The target was an archease domain-containing protein from Acidobacteriota. Its site was a surface of helix, strand and loop, mixing charged side chains with hydrophobic ones and exposed backbone.

Target sequence: MAARDFEVLEHPADIGFRAFGDTLPELFARSAVAMLSIAGDPLAAEPRGEYPLHVESGDRDALMVDWLSEVLYWFDGKRIAFREFRVNEFCDTAIEAAGLGEPRTERHRSRLIVKAVTYHQLKIEQRDGLWTAEVYLDI

The starting design was an 84-residue helical minibinder: NRIRREVEKYIRQFEYLLRRLADEGEISEEELEYLIRRFRNDEEFRRIMEEYAKLPPKEAHEKALKFIEKYIKELIREYRREFQ

Predicted complex (target, then binder):
Amino acid sequence: MAARDFEVLEHPADIGFRAFGDTLPELFARSAVAMLSIAGDPLAAEPRGEYPLHVESGDRDALMVDWLSEVLYWFDGKRIAFREFRVNEFCDTAIEAAGLGEPRTERHRSRLIVKAVTYHQLKIEQRDGLWTAEVYLDI
Amino acid sequence: NRIRREVEKYIRQFEYLLRRLADEGEISEEELEYLIRRFRNDEEFRRIMEEYAKLPPKEAHEKALKFIEKYIKELIREYRREFQ
Repeated sequence: MAARDFEVLEHPADIGFRAFGDTLPELFARSAVAMLSIAGDPLAAEPRGEYPLHVESGDRDALMVDWLSEVLYWFDGKRIAFREFRVNEFCDTAIEAAGLGEPRTERHRSRLIVKAVTYHQLKIEQRDGLWTAEVYLDI
Repeated sequence: NRIRREVEKYIRQFEYLLRRLADEGEISEEELEYLIRRFRNDEEFRRIMEEYAKLPPKEAHEKALKFIEKYIKELIREYRREFQ
């Protein structure tokens, strides 16, 4: 089995996700949920309140990194557990959204500490009408 | 403007990492308070972040994060030398 079983790839202590959407706003919302699924447990959050999120950046790739970084800051810094996101306004350089969730308590424990969102192998593309985002996180 | 927004993001990242170190028990709450206060008066740090913010977004992000991690380690080392 050795030659066919597996090959260890050298990678810094990183983890990533691939997210999907029919539109870019949907892709960004689902990317935030995907990141929070790595960092915590979105399903443990009750959508009791709305929390405004506004992010501006220079291009679409920067917007994704800055959007996810803002969501991570709310989760770790402001201590809000998000269940899902509603995007209200969107273009390649700005997103206005509401995070639906509640203040964190002991039941909203972190699963994996994410140090930063990275540009490493960042890819946002559309193929056959479907948007995908591949994002790596520094842990 | 864009540069000011970028610098504010880096300042938040710095404070976030310090608060996380305190939450993980790597530094005390007393150390956290001192380091945040020391950082907020650091004009050299702000000047460096302003220079990085002029770079293309990917390069700025990568340089700022590396500098922040290095700077946090240096501040913690300085604090412990001075008060321990």

The binder's first helix lay across target D66, E70, Y73, D76 and I113, while its fourth met the region around target V117 and Y119. All structures, and all the effects on binding read from them, were computed rather than measured.

The first trial swapped K to Y at position 9, where the binder's lysine made a salt bridge with target D66. The predicted hold on the target loosened sharply, and the complex could no longer be placed reliably. Losing the positive charge opposite D66 was the likely cause, though the ring's bulk may have contributed.

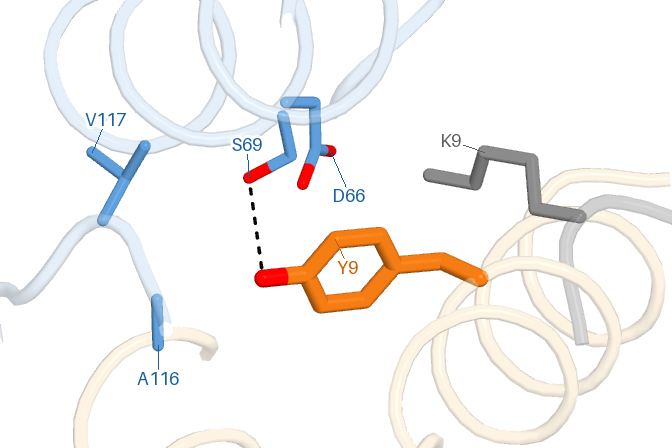
K to Y at position 9, with the old side chain in gray, the new in orange, and target D66, S69, A116 and V117 in blue. Each close-up shows one of several predicted models, with close polar atoms joined by dashes; the discussion ignores those that don't recur across predictions.

Next came E to Q at position 24, whose glutamate rested against target I113. Given this swap, the binder seemed likely to bind no differently. Glutamine kept the contact, which presumably depended on side-chain shape more than charge.

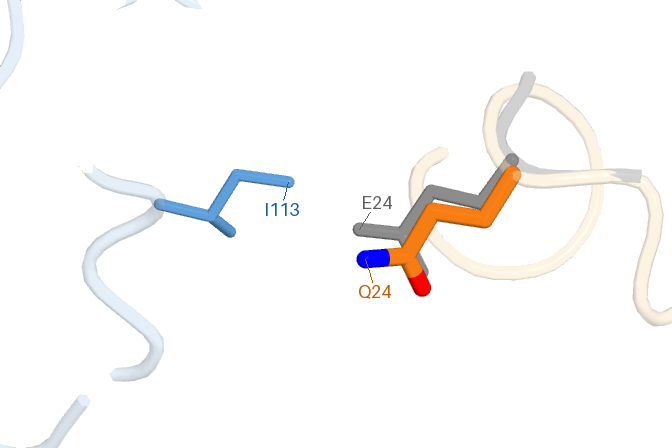
E to Q at position 24, beside target I113.

R to Y at position 2 replaced an arginine that only grazed target S57 and G58. This was expected to leave affinity intact. The tyrosine found no lasting partner, so there was apparently little to gain or lose.

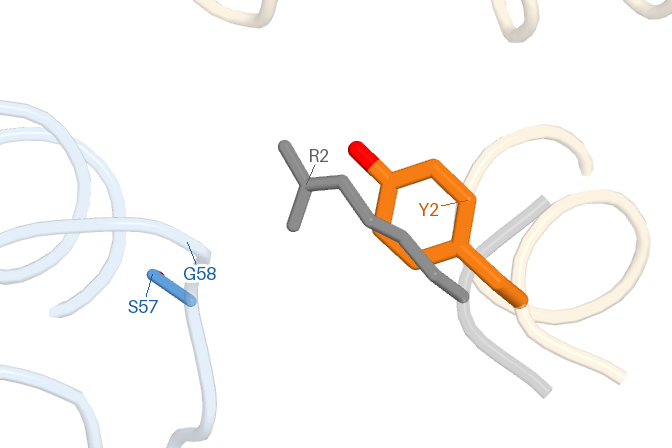
R to Y at position 2, near target S57 and G58.

In the fourth helix, K to R at position 58 changed a lysine lying against target Y119. Bearing arginine, the binder was predicted to bind about as strongly. It kept the contact and added a hydrogen bond to the Y119 backbone, to no evident advantage.

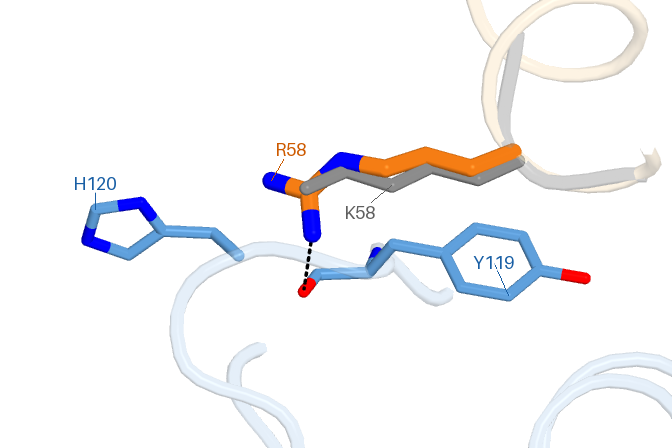
K to R at position 58, with target Y119 and H120.

K to F at position 58 put a ring in place of that same lysine. The predicted effect was severely detrimental, and no dependable pose emerged. Since arginine was tolerated, the spot beside target Y119 probably suited a long, flexible cation better than a rigid hydrophobe.

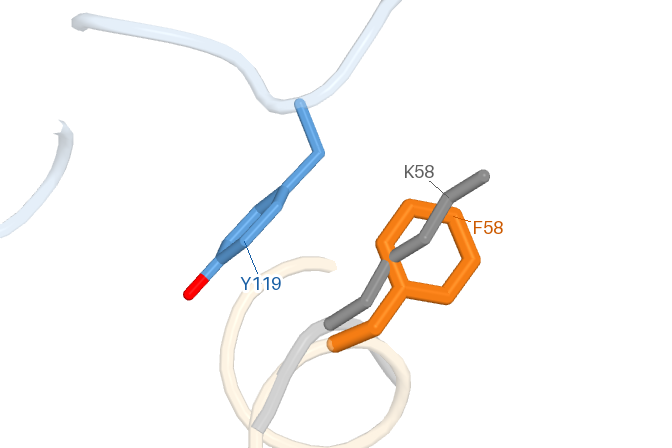
K to F at position 58, beside target Y119.

Y to N at position 16 replaced a tyrosine that hydrogen-bonded to target D76 and the backbone of V114. The modelled hold was essentially unchanged. Asparagine touched D76 and bonded to the target G77 backbone, while binder E69 gained a salt bridge with target K115 and binder Q13 lost its backbone bond there. Gains and losses may have cancelled.

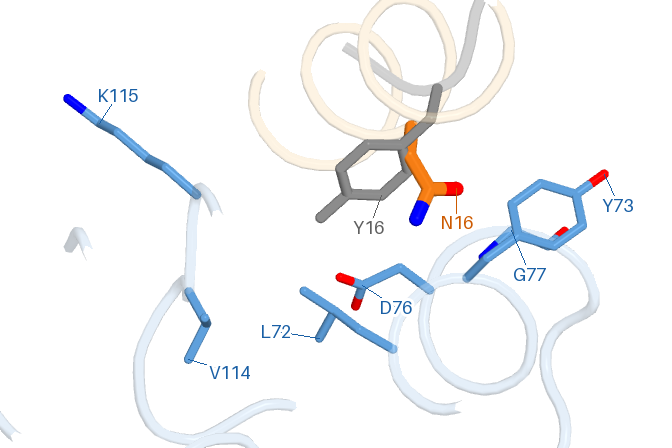
Y to N at position 16, among target Y73, D76, G77, V114 and K115.

Q to N at position 13 shortened the side chain that hydrogen-bonded to the target K115 backbone. The prediction was that binding would stay much the same. Asparagine made no consistent contact, and binder Y16 lost its bond to target V114, suggesting that both bonds were dispensable.

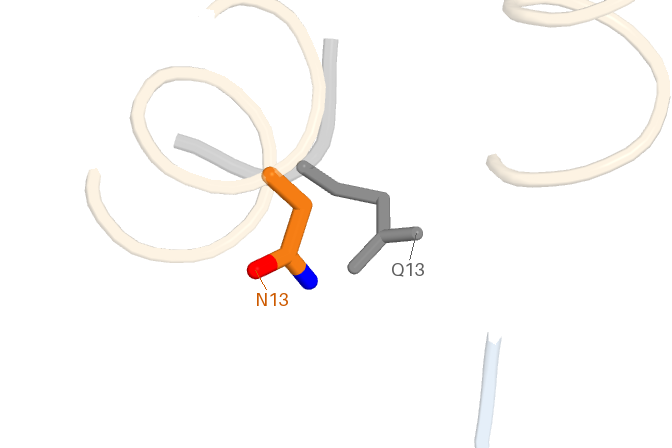
Q to N at position 13, with the old binder laid onto the new pose and no target residue close enough to draw.

D to E at position 23 lengthened an acid that had no regular contact with the target. The swap was expected to raise affinity, and this became the working design. Glutamate made no regular contact either, so the contacts did not explain the gain, though a longer reach toward nearby target R79 might have helped.

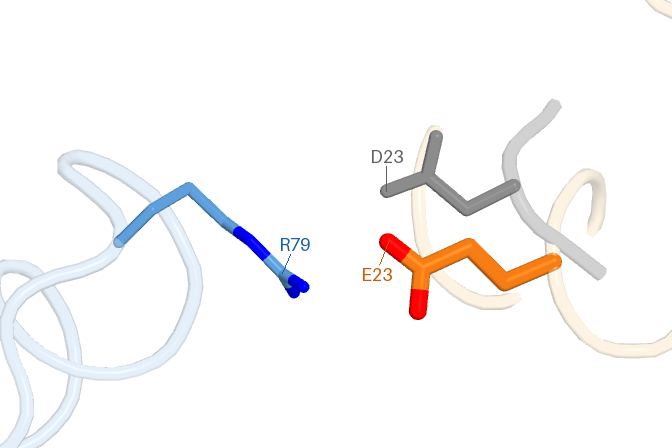
D to E at position 23, near target R79.

E to R at position 62 reversed the charge of a residue just brushing target Y119. The binder was predicted to bind less strongly, and its placement became uncertain. Added positive charge near binder K58 may have been unfavorable, but there was no trustworthy structure to check.

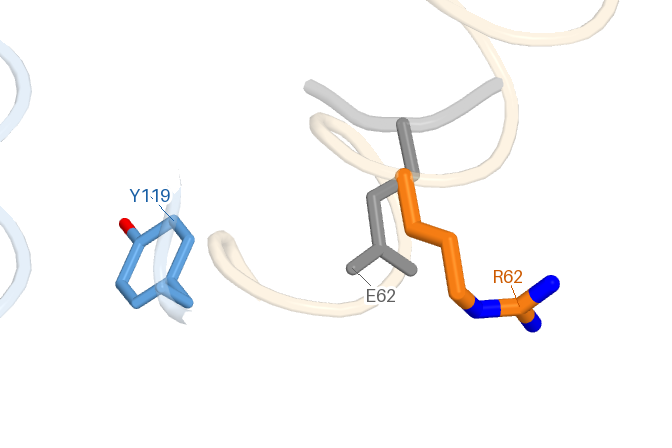
E to R at position 62, near target Y119.

Y to G at position 16 removed the side chain that lay against target D76 and K115 and bonded to D76 and the V114 backbone. The computed effect on affinity was strongly beneficial, and the swap joined E23 in the working design. Glycine only skimmed target Y73, D76 and G77, but the pose shifted: binder Q13 traded its K115 bond for contact with target S69, binder R19 met target G77, and binder R20 met target D76. Removing the side chain probably let the helix settle in a way that even asparagine had not allowed.

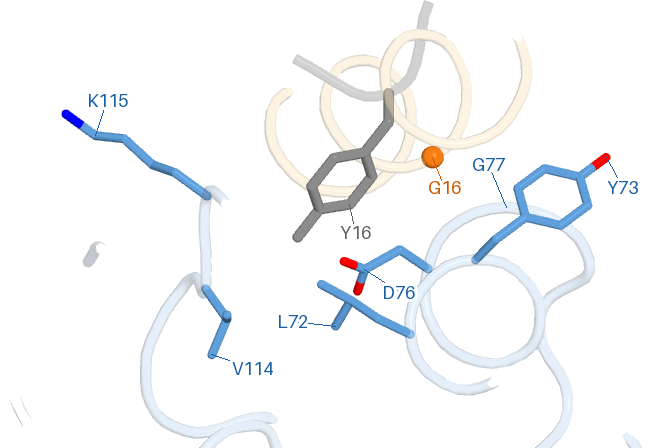
Y to G at position 16, among target Y73, D76, G77, V114 and K115.

R to K at position 12 altered a residue that formed a salt bridge with target E70 and leaned on target Y73. The predicted hold stayed about level. Lysine preserved both interactions, so either long cation seemed to serve.

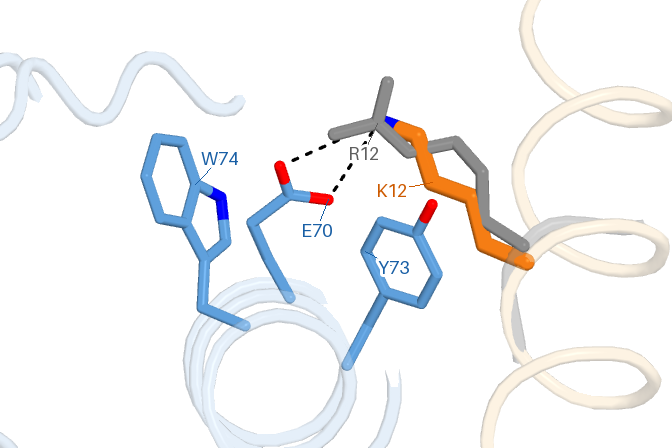
R to K at position 12, with target E70, Y73 and W74.

E to I at position 62 returned to the glutamate at the edge of target Y119. With isoleucine, the binder seemed likely to bind equally well. The new side chain stayed clear of the target, suggesting that the earlier trouble came from introducing arginine rather than losing the acid.

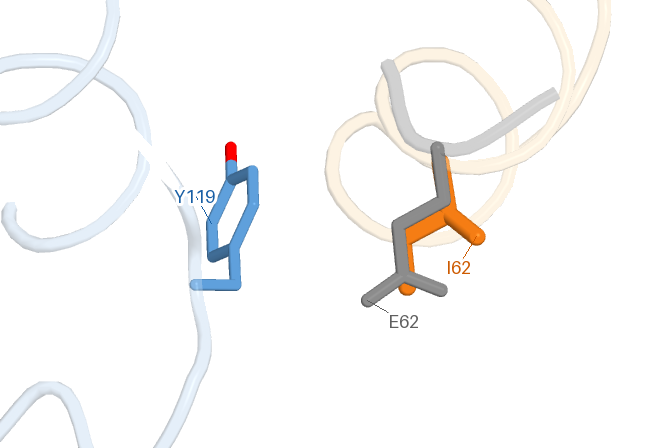
E to I at position 62, near target Y119.

R to S at position 20 replaced a busy arginine. It made a salt bridge with target D76, touched I113 and bonded to the backbones of A39 and L112, but also sat close to the target's positive R104. The swap was expected to raise affinity and was carried into the working design. Serine hydrogen-bonded to target D76 and R79, and binder L21 came against target I113. Relief of crowding and charge repulsion plausibly outweighed the lost bonds.

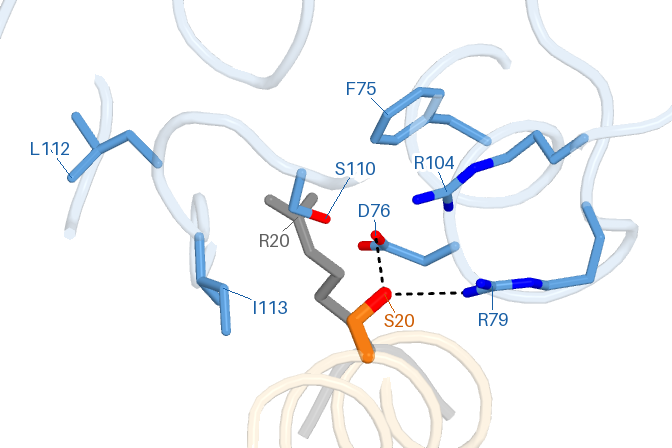
R to S at position 20, among target D76, R79, R104, L112 and I113.

R to H at position 19 changed an arginine that by then only lightly touched target D76. Bearing histidine, the binder was predicted to bind far less strongly. The ring pressed against target D76 and G77, while binder S20 lost its bond to target R79 and binder L21 left target I113. The ring may have wedged the helix out of its favored seat.

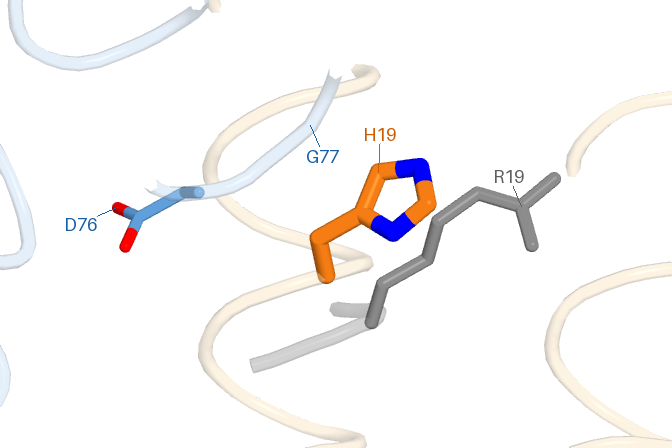
R to H at position 19, with target D76 and G77.

H to N at position 61 replaced a histidine that contacted target V65 and Y119 and hydrogen-bonded to the V117 backbone. The predicted effect was detrimental. Asparagine kept only the Y119 contact, apparently too short to span the rest.

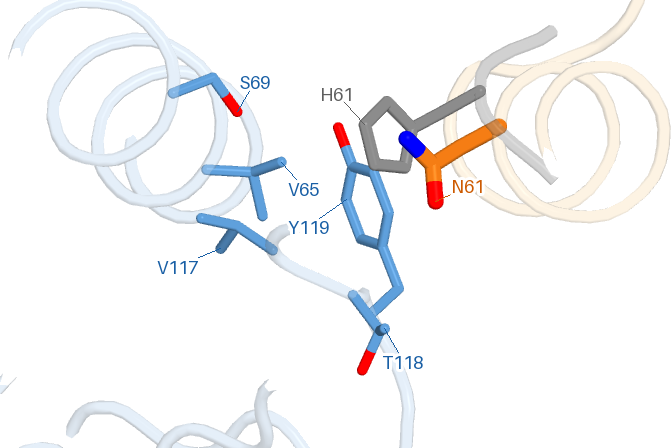
H to N at position 61, with target V65, V117 and Y119.

I to V at position 36 trimmed a residue in the second helix with no settled target contact. The modelled hold was much as before. Valine also stayed away from the interface, and a new bond from binder R19 to the target G77 backbone made no clear difference.

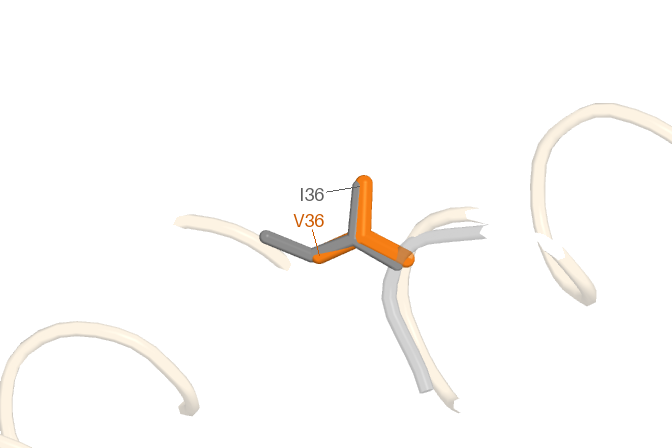
I to V at position 36, with no target residue close enough to draw.

The best design therefore carried D to E at position 23, Y to G at position 16 and R to S at position 20. It was predicted to bind far better than the start, with a confidently modelled interface in which binder E23 now formed salt bridges with target R79 and R104.

Final sequence: NRIRREVEKYIRQFEGLLRSLAEEGEISEEELEYLIRRFRNDEEFRRIMEEYAKLPPKEAHEKALKFIEKYIKELIREYRREFQ

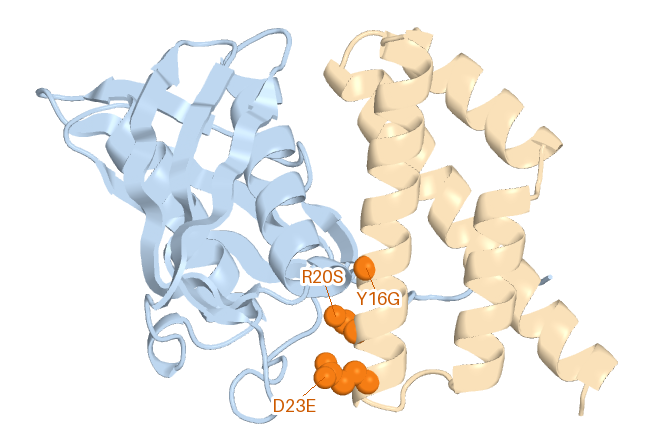
The whole final complex, with the target pale blue, the binder pale orange and the side chains that differ from the start as orange spheres.

For this target, the predictions favored a first helix with positive charge opposite target D66 and E70: lysine at binder position 9, and arginine or lysine at 12. Around target D76 they favored small residues, glycine at 16 and serine at 20, followed by glutamate at 23 facing the target's arginines. Binder L17, L21 and L65 supplied hydrophobic contact with target K115, I113 and A116, though these positions were never varied. On the fourth helix, the models preferred histidine at 61 to reach the target V117 backbone, and lysine or arginine at 58 against target Y119. They argued against tyrosine at 9, histidine at 19, phenylalanine at 58, asparagine at 61 and arginine at 62, and against keeping a large side chain merely because it made many contacts.